Scientist: The target is a membrane lipoprotein, or possibly one domain of it, from an unclassified Caudoviricetes phage. The site is mostly helical, with adjoining loops, and the binder is a nanobody, numbered sequentially along its chain.

Target: MMNKLLILIAALSTPAMAEPVSCDAIGQVAESIMMARQAEQPISKVMALVDGHGMSAVKPLVIEAYKRSSYSTESYQKKAIAEFRNDIELICYEGK

Starting nanobody: EVQLVESGGGLVQAGGSLRLSCVASGITFGSYFMAWYRQPPGNERDWVATILATLTSYADSVKGRFTVSRDNAKNTLYLQMNSLEPEDTATYYCWDIPNDIWGQGTLVTVSS

Folding the sequences together gives this model.
């Protein structure tokens, strides 16, 4: 679980890319995925979208987002999104 | 309510260039996960390019010719299309993937 997220972060930060992926950029990815979770999009739809758009590397992040609860109020949705983004950025920074 | 409006389509000669814009309107443009699709006349909608934060991916048919980018200050997604071919003729749509919102499309016609 933790190791899969670290592998994802390392893969997105590889030198093969034109520029390294920052922890801020990984946080933006996490934010977008949790927005889909809070919109109650089915996980199967999100996984299919990720595969169909060349972004299969973020699937472990989708799994982590969908382990979190979704909420009916906007304030709780925003909190859930911010907390998830912050948790993923923390993992990114811990990996240096 | 968020709405997406594409623009920049038109008639262009083969070998030419065109830049499409997709402007988000509404409360906030916060999505970092967006795509361009195109629908050639009489055909199904085909994936063109995706941007997720700073990550980009392209269909094989457009790699090296098309570039997707985003200007967060303007709430705008761009598609720069170079070395256009008649096969690129289509209606181009932008898609906000997490919110499942599509634009109405902009027509690109590439003449030989």
């Amino acid at each position: 679980m933790m190791n899969k997220l670290l592998i994802l972060i390392a893969a997105l930060s590889t030198p093969a890319m034109a520029e390294p992926v920052s922890c801020d950029a990984i946080g933006q990815v996490a934010e977008s995925i949790m927005m889909a979770r809070q919109a109650e999009q089915p996980i199967s739809k999100v996984m299919a979208l990720v595969d169909g758009h060349g972004m299969s590397a973020v699937k472990p992040l989708v799994i982590e987002a969908y382990k979190r609860s979704s909420y009916s109020t906007e304030s709780y949705q925003k909190k859930a999104i911010a907390e998830f983004r912050n948790d993923i950025e923390l993992i990114c920074y811990e990996g240096k | 309510e968020v709405q997406l409006v594409e623009s920049g389509g038109g008639l262009v000669q083969a070998g030419g260039s065109l830049r499409l814009s997709c402007v988000a309107s509404g409360i906030t443009f916060g999505s970092y996960f967006m795509a361009w699709y195109r629908q050639p006349p009489g055909n199904e909608r085909d994936w063109v390019a995706t941007i997720l934060a700073t990550l980009t991916s392209y269909a094989d048919s457009v790699k090296g010719r098309f570039t997707v980018s985003r200007d967060n200050a303007k709430n705008t997604l761009y598609l720069q299309m170079n070395s256009l071919e008649p096969e690129d003729t289509a209606t181009y749509y932008c898609w906000d993937i997490p919110n499942d919102i599509w634009g109405q499309g902009t027509l690109v016609t590439v003449s030989s």

How do they meet?

Colleague: The binder's F33, L52, W95 and P98 rest against hydrophobic target residues, including V29, M35, L49, V50 and M55, while its framework Y37 and W47 meet the target's H53. All structures and binding effects here are computed predictions, not measurements.

Scientist: What happens with Y32W in CDR1 plus S57I in CDR2?

Colleague: The pair is predicted to be damaging. Y32 lies against the target's Q28, with a backbone hydrogen bond to S32, and S57 grazes its H53–M55 loop. Both side chains grow, so crowding is possible, but the mutant has no reliable pose.

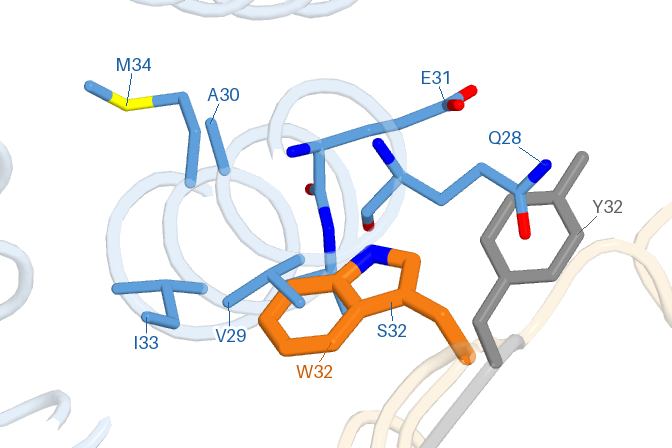
Y32W overlaid on the earlier pose near Q28 and S32, with the old side chain gray, the new orange and target residues blue. In every panel, a dashed line is a polar contact in that particular model; some don't hold up in repeat predictions, and the text doesn't count them.

Scientist: And A53L with T56G, both in CDR2?

Colleague: That is also predicted to be damaging. A53 touches the target's Q28, and T56 brushes M55. Leucine adds bulk and glycine flexibility; either might explain the uncertain placement.

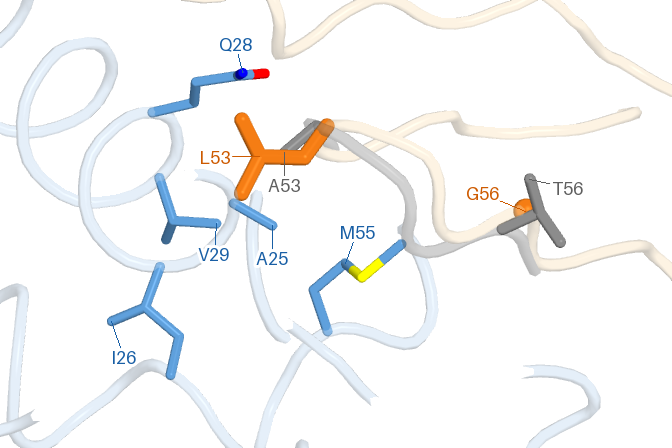
A53L and T56G overlaid on the earlier pose near Q28 and M55.

Scientist: What about S31G in CDR1 with L52Q in CDR2?

Colleague: The prediction is damaging. S31 has no consistent contact, but L52 nestles among the target's V29, M55 and V58. A polar amide plausibly suits that greasy patch poorly, though the pose is uncertain and the substitutions are inseparable.

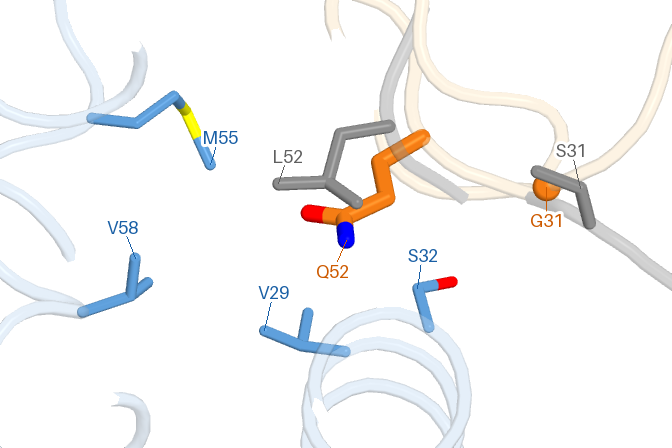
L52Q and S31G, with the target's V29, M55 and V58.

Scientist: How does D100N in CDR3 fare?

Colleague: It is predicted to be advantageous and becomes the running best. D100 forms a salt bridge with the target's K45, whereas neutral N100 keeps no regular contact. Exposed salt bridges can contribute little, but the contacts don't explain the gain.

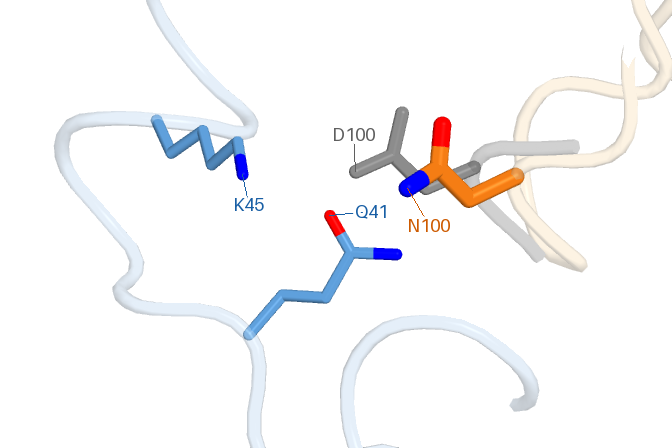
D100N beside the target's Q41 and K45.

Scientist: Suppose we add Y32N, A53G and S57G.

Colleague: Together they are predicted to be severely damaging. N32 hydrogen-bonds to the target's Q28 but gives up tyrosine's packing on Q28 and E31. The glycines shed contact with A25, Q28 and G54. The binder's F33 shifts and Y37 loses the target's H53, so lost packing may outweigh the new bond.

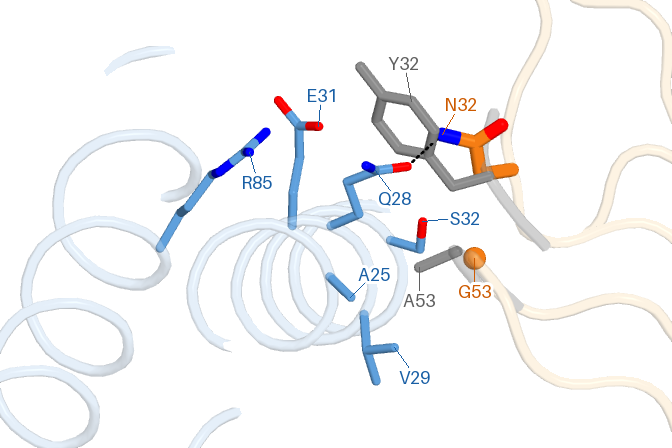
Y32N and A53G near the target's A25, Q28 and E31.

Scientist: What does L52Y do alone?

Colleague: It is predicted to be severely damaging, leaving no dependable pose. The patch formed by the target's V29, M55 and V58 apparently suits leucine better than a large ring with a hydroxyl.

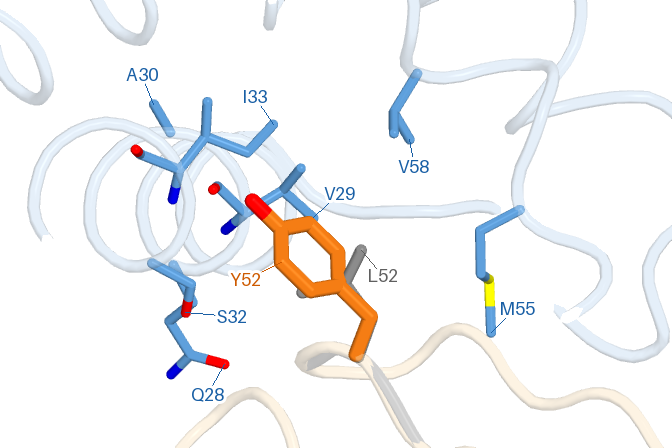
L52Y overlaid on the earlier pose among V29, M55 and V58.

Scientist: And Y32W paired with S57A?

Colleague: Heavily damaging, the prediction says. In the running best, Y32 leans on the target's Q28 and E31, and S57 on G54. The mutant cannot be placed reliably; tryptophan is a suspect again, but never appears alone.

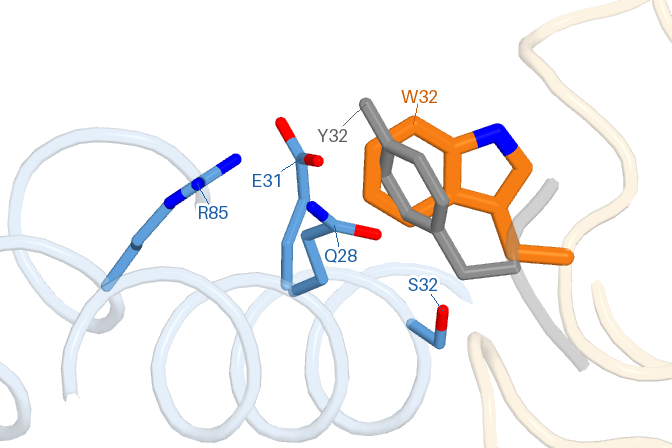
Y32W near the target's Q28, E31 and S32.

Scientist: What about S57P by itself?

Colleague: Proline is predicted to be highly damaging. Serine's contact with the target's G54 gives way to an uncertain pose, perhaps because proline constrains the backbone and removes its amide hydrogen.

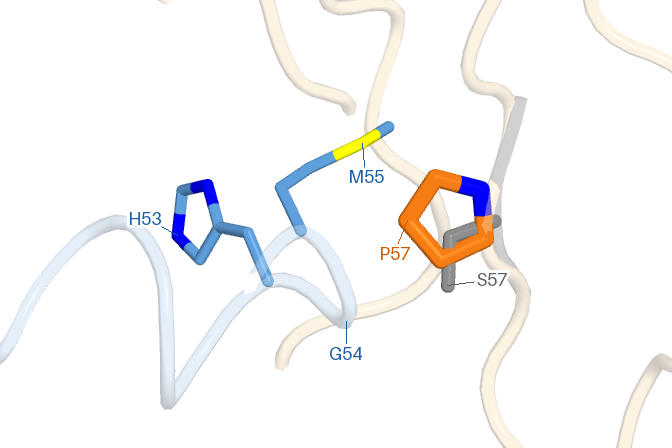
S57P overlaid on the earlier pose beside H53, G54 and M55.

Scientist: How about L55H and T56N in CDR2?

Colleague: They are predicted to be strongly damaging. L55 contacts the target's hydrophobic L12 and M55, which T56 only skims. More polar replacements may match that surface poorly, though no trustworthy pose shows it.

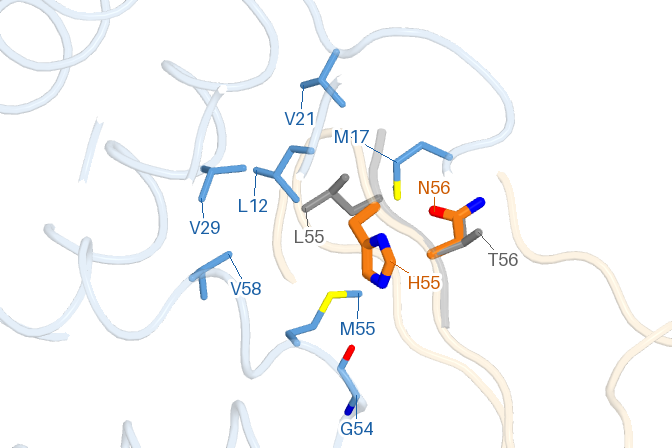
L55H and T56N overlaid on the earlier pose near L12 and M55.

Scientist: And S57T?

Colleague: It is predicted to be damaging. Threonine keeps the target's G54, adds M55 and hydrogen-bonds to the H53 backbone, but the binder's L52 loses the target's V58. The extra methyl may gain local contact at the expense of packing nearby.

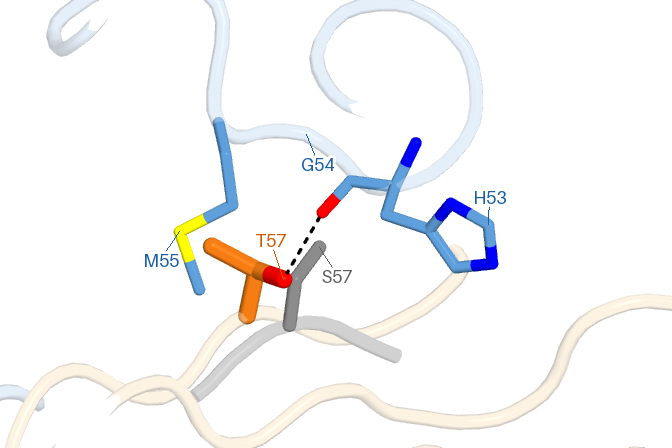
S57T beside the target's H53, G54 and M55.

Scientist: What comes of A53I with S57I?

Colleague: The combination is predicted to be very damaging. The nanobody docks differently: I53 leaves the target's A25 and Q28 for I91, and I57 leaves G54 for K59, P60 and I63. The original pose may lack room for these branched side chains.

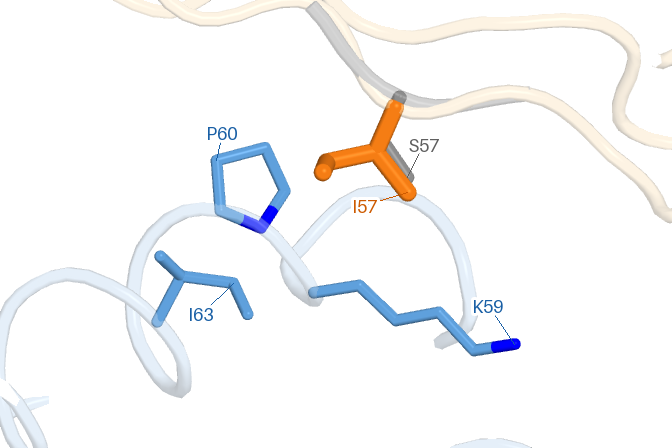
S57I near K59, P60 and I63, with the old binder overlaid on the new pose.

Scientist: And L55Y with S57H?

Colleague: Severely damaging is the prediction. Rings replace the leucine against the target's L12 and M55 and the serine against G54. They may be too bulky, but the pose is too uncertain to say.

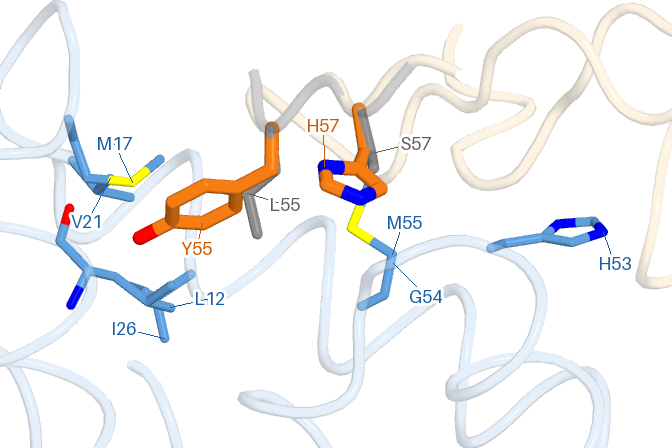
L55Y and S57H overlaid on the earlier pose near L12, G54 and M55.

Scientist: What about Y32H and S57G?

Colleague: This mutant is predicted to be strongly damaging and has no convincing pose. Histidine offers the target's Q28 and E31 a smaller ring, and glycine offers G54 no side chain. Neither effect is isolated.

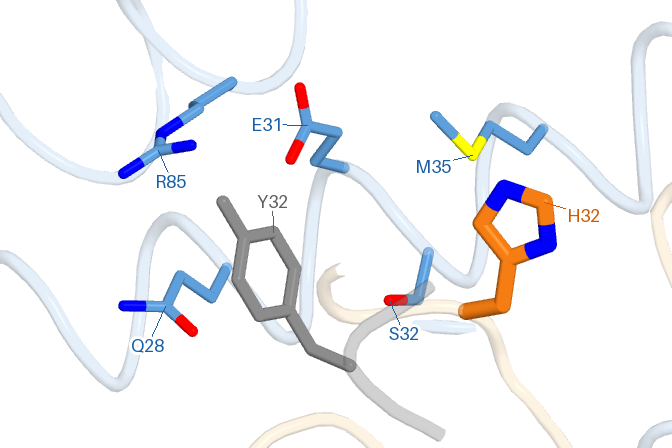
Y32H near the target's Q28 and E31.

Scientist: Suppose Y32K, L55H and T56V come together.

Colleague: They are predicted to be highly damaging. In a different pose, K32 trades the target's Q28 and E31 for a salt bridge with E94, H55 leaves L12 and M55 to graze E64 and K67, and V56 has no stable partner. The new charge pair seems poor compensation.

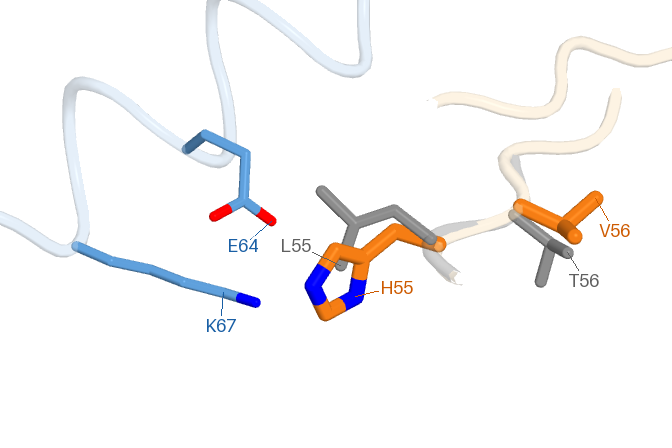
L55H and T56V near E64 and K67, with the old binder overlaid on the new pose.

Scientist: And L55I alone?

Colleague: It is predicted to be tolerated, and the running best stays unchanged. Isoleucine keeps the target's M55 and swaps L12 for M17, suggesting that similar size and hydrophobicity suffice.

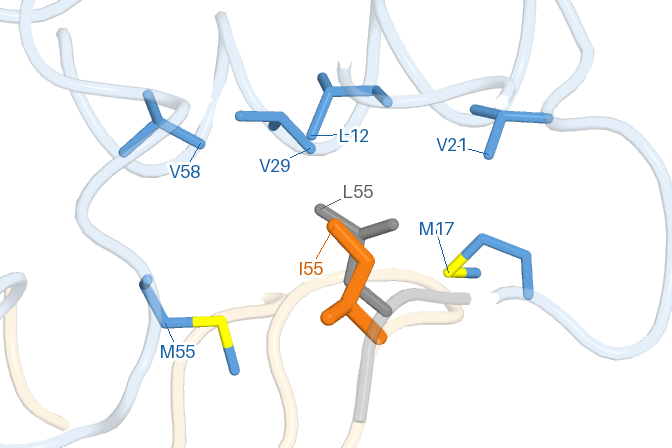
L55I among the target's L12, M17 and M55.

Scientist: What if L55I joins F33H and A35I in CDR1?

Colleague: That is predicted to be severely damaging, with no reliable placement. F33 rests on the target's V50, and A35 lies just within reach of H53. Since L55I is tolerated alone, suspicion falls on the more polar ring at 33, the added bulk at 35, or both.

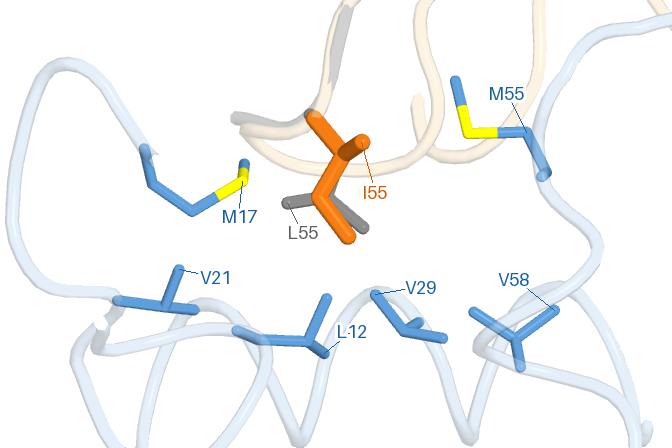
L55I overlaid on the earlier pose near L12, M17 and M55.

Scientist: How about T54V and S57G in CDR2, with I97V in CDR3?

Colleague: The set is predicted to be advantageous and becomes the running best. V54 keeps the target's A25, while G57 only brushes H53 and M55. Residue 97, against H53 in the D100N model, now meets L49 and forms a backbone hydrogen bond to Q41. The binder's F33 exchanges V50 for the target's S32, A36 and V46, and Y32 releases Q28 and E31. The interface may settle better, but no substitution earns individual credit; S57G also appears in damaging mutants.

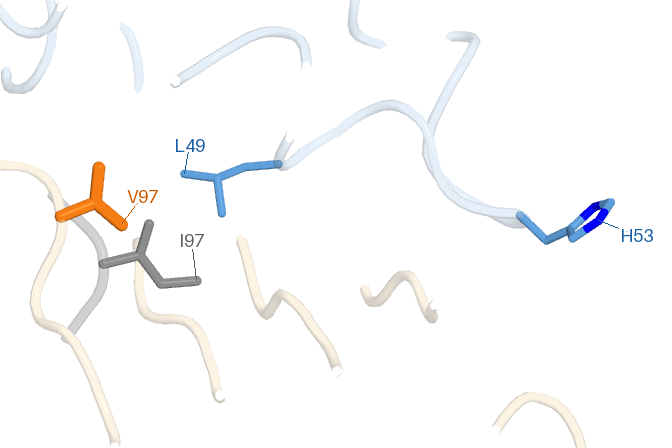
I97V near the target's L49 and H53.

Scientist: And F29S with G30S in CDR1?

Colleague: They are predicted to be advantageous and are kept. Neither position consistently touches the target before or after, so contacts offer no explanation. An effect on loop shape is possible.

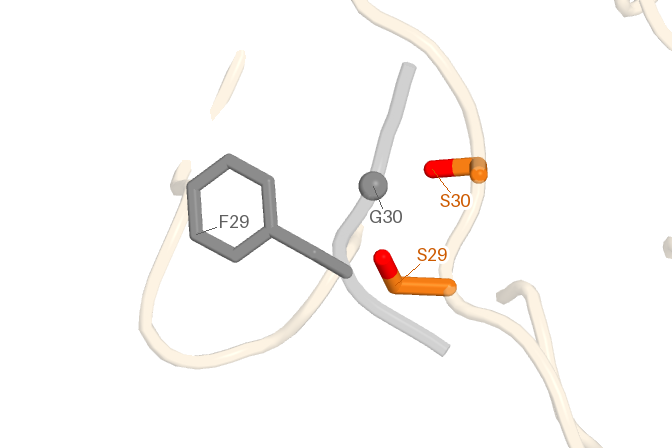
F29S and G30S, with no target residue close enough to draw.

Scientist: Which design is best overall?

Colleague: The one carrying F29S, G30S, T54V, S57G, I97V and D100N. It is predicted to be far better than the start, with a confidently modelled interface.

Final nanobody: EVQLVESGGGLVQAGGSLRLSCVASGITSSSYFMAWYRQPPGNERDWVATILAVLTGYADSVKGRFTVSRDNAKNTLYLQMNSLEPEDTATYYCWDVPNNIWGQGTLVTVSS

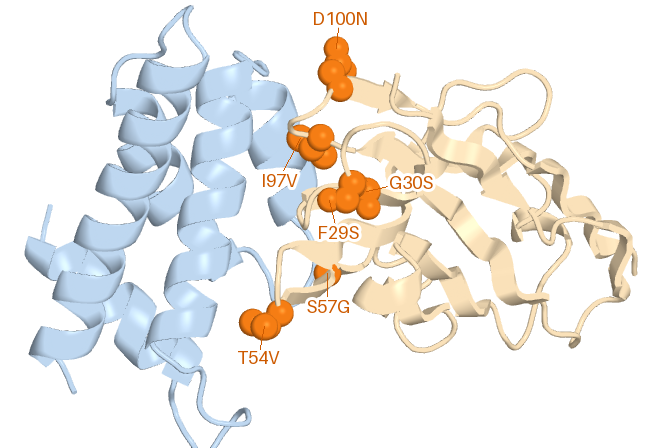
The final complex, with the target pale blue, the binder pale orange and changed side chains as orange spheres.

Scientist: So what does this target want?

Colleague: The predictions favor hydrophobic coverage of its helices. The binder's aromatic F33, Y37, W47 and W95 gather around the target's L49, along with V97 and T50, which hydrogen-bonds to the L49 backbone. The binder's P98 covers the target's M35 and A36. In CDR2, L52 meets V29, I33 and M55, and L55 also rests on V29. Several of these positions are never varied, so their importance is inferred from contacts.

The predictions also favor leucine at binder position 52, leucine or isoleucine at 55, alanine at 53, a very small residue at 57 and asparagine over aspartate at 100. Avoid tyrosine at 52 and proline or threonine at 57. Be wary of polar replacements at 33, 52 and 55, and of replacing Y32, although that evidence comes from combined substitutions. A new hydrogen bond or salt bridge is a poor reason to give up modelled packing.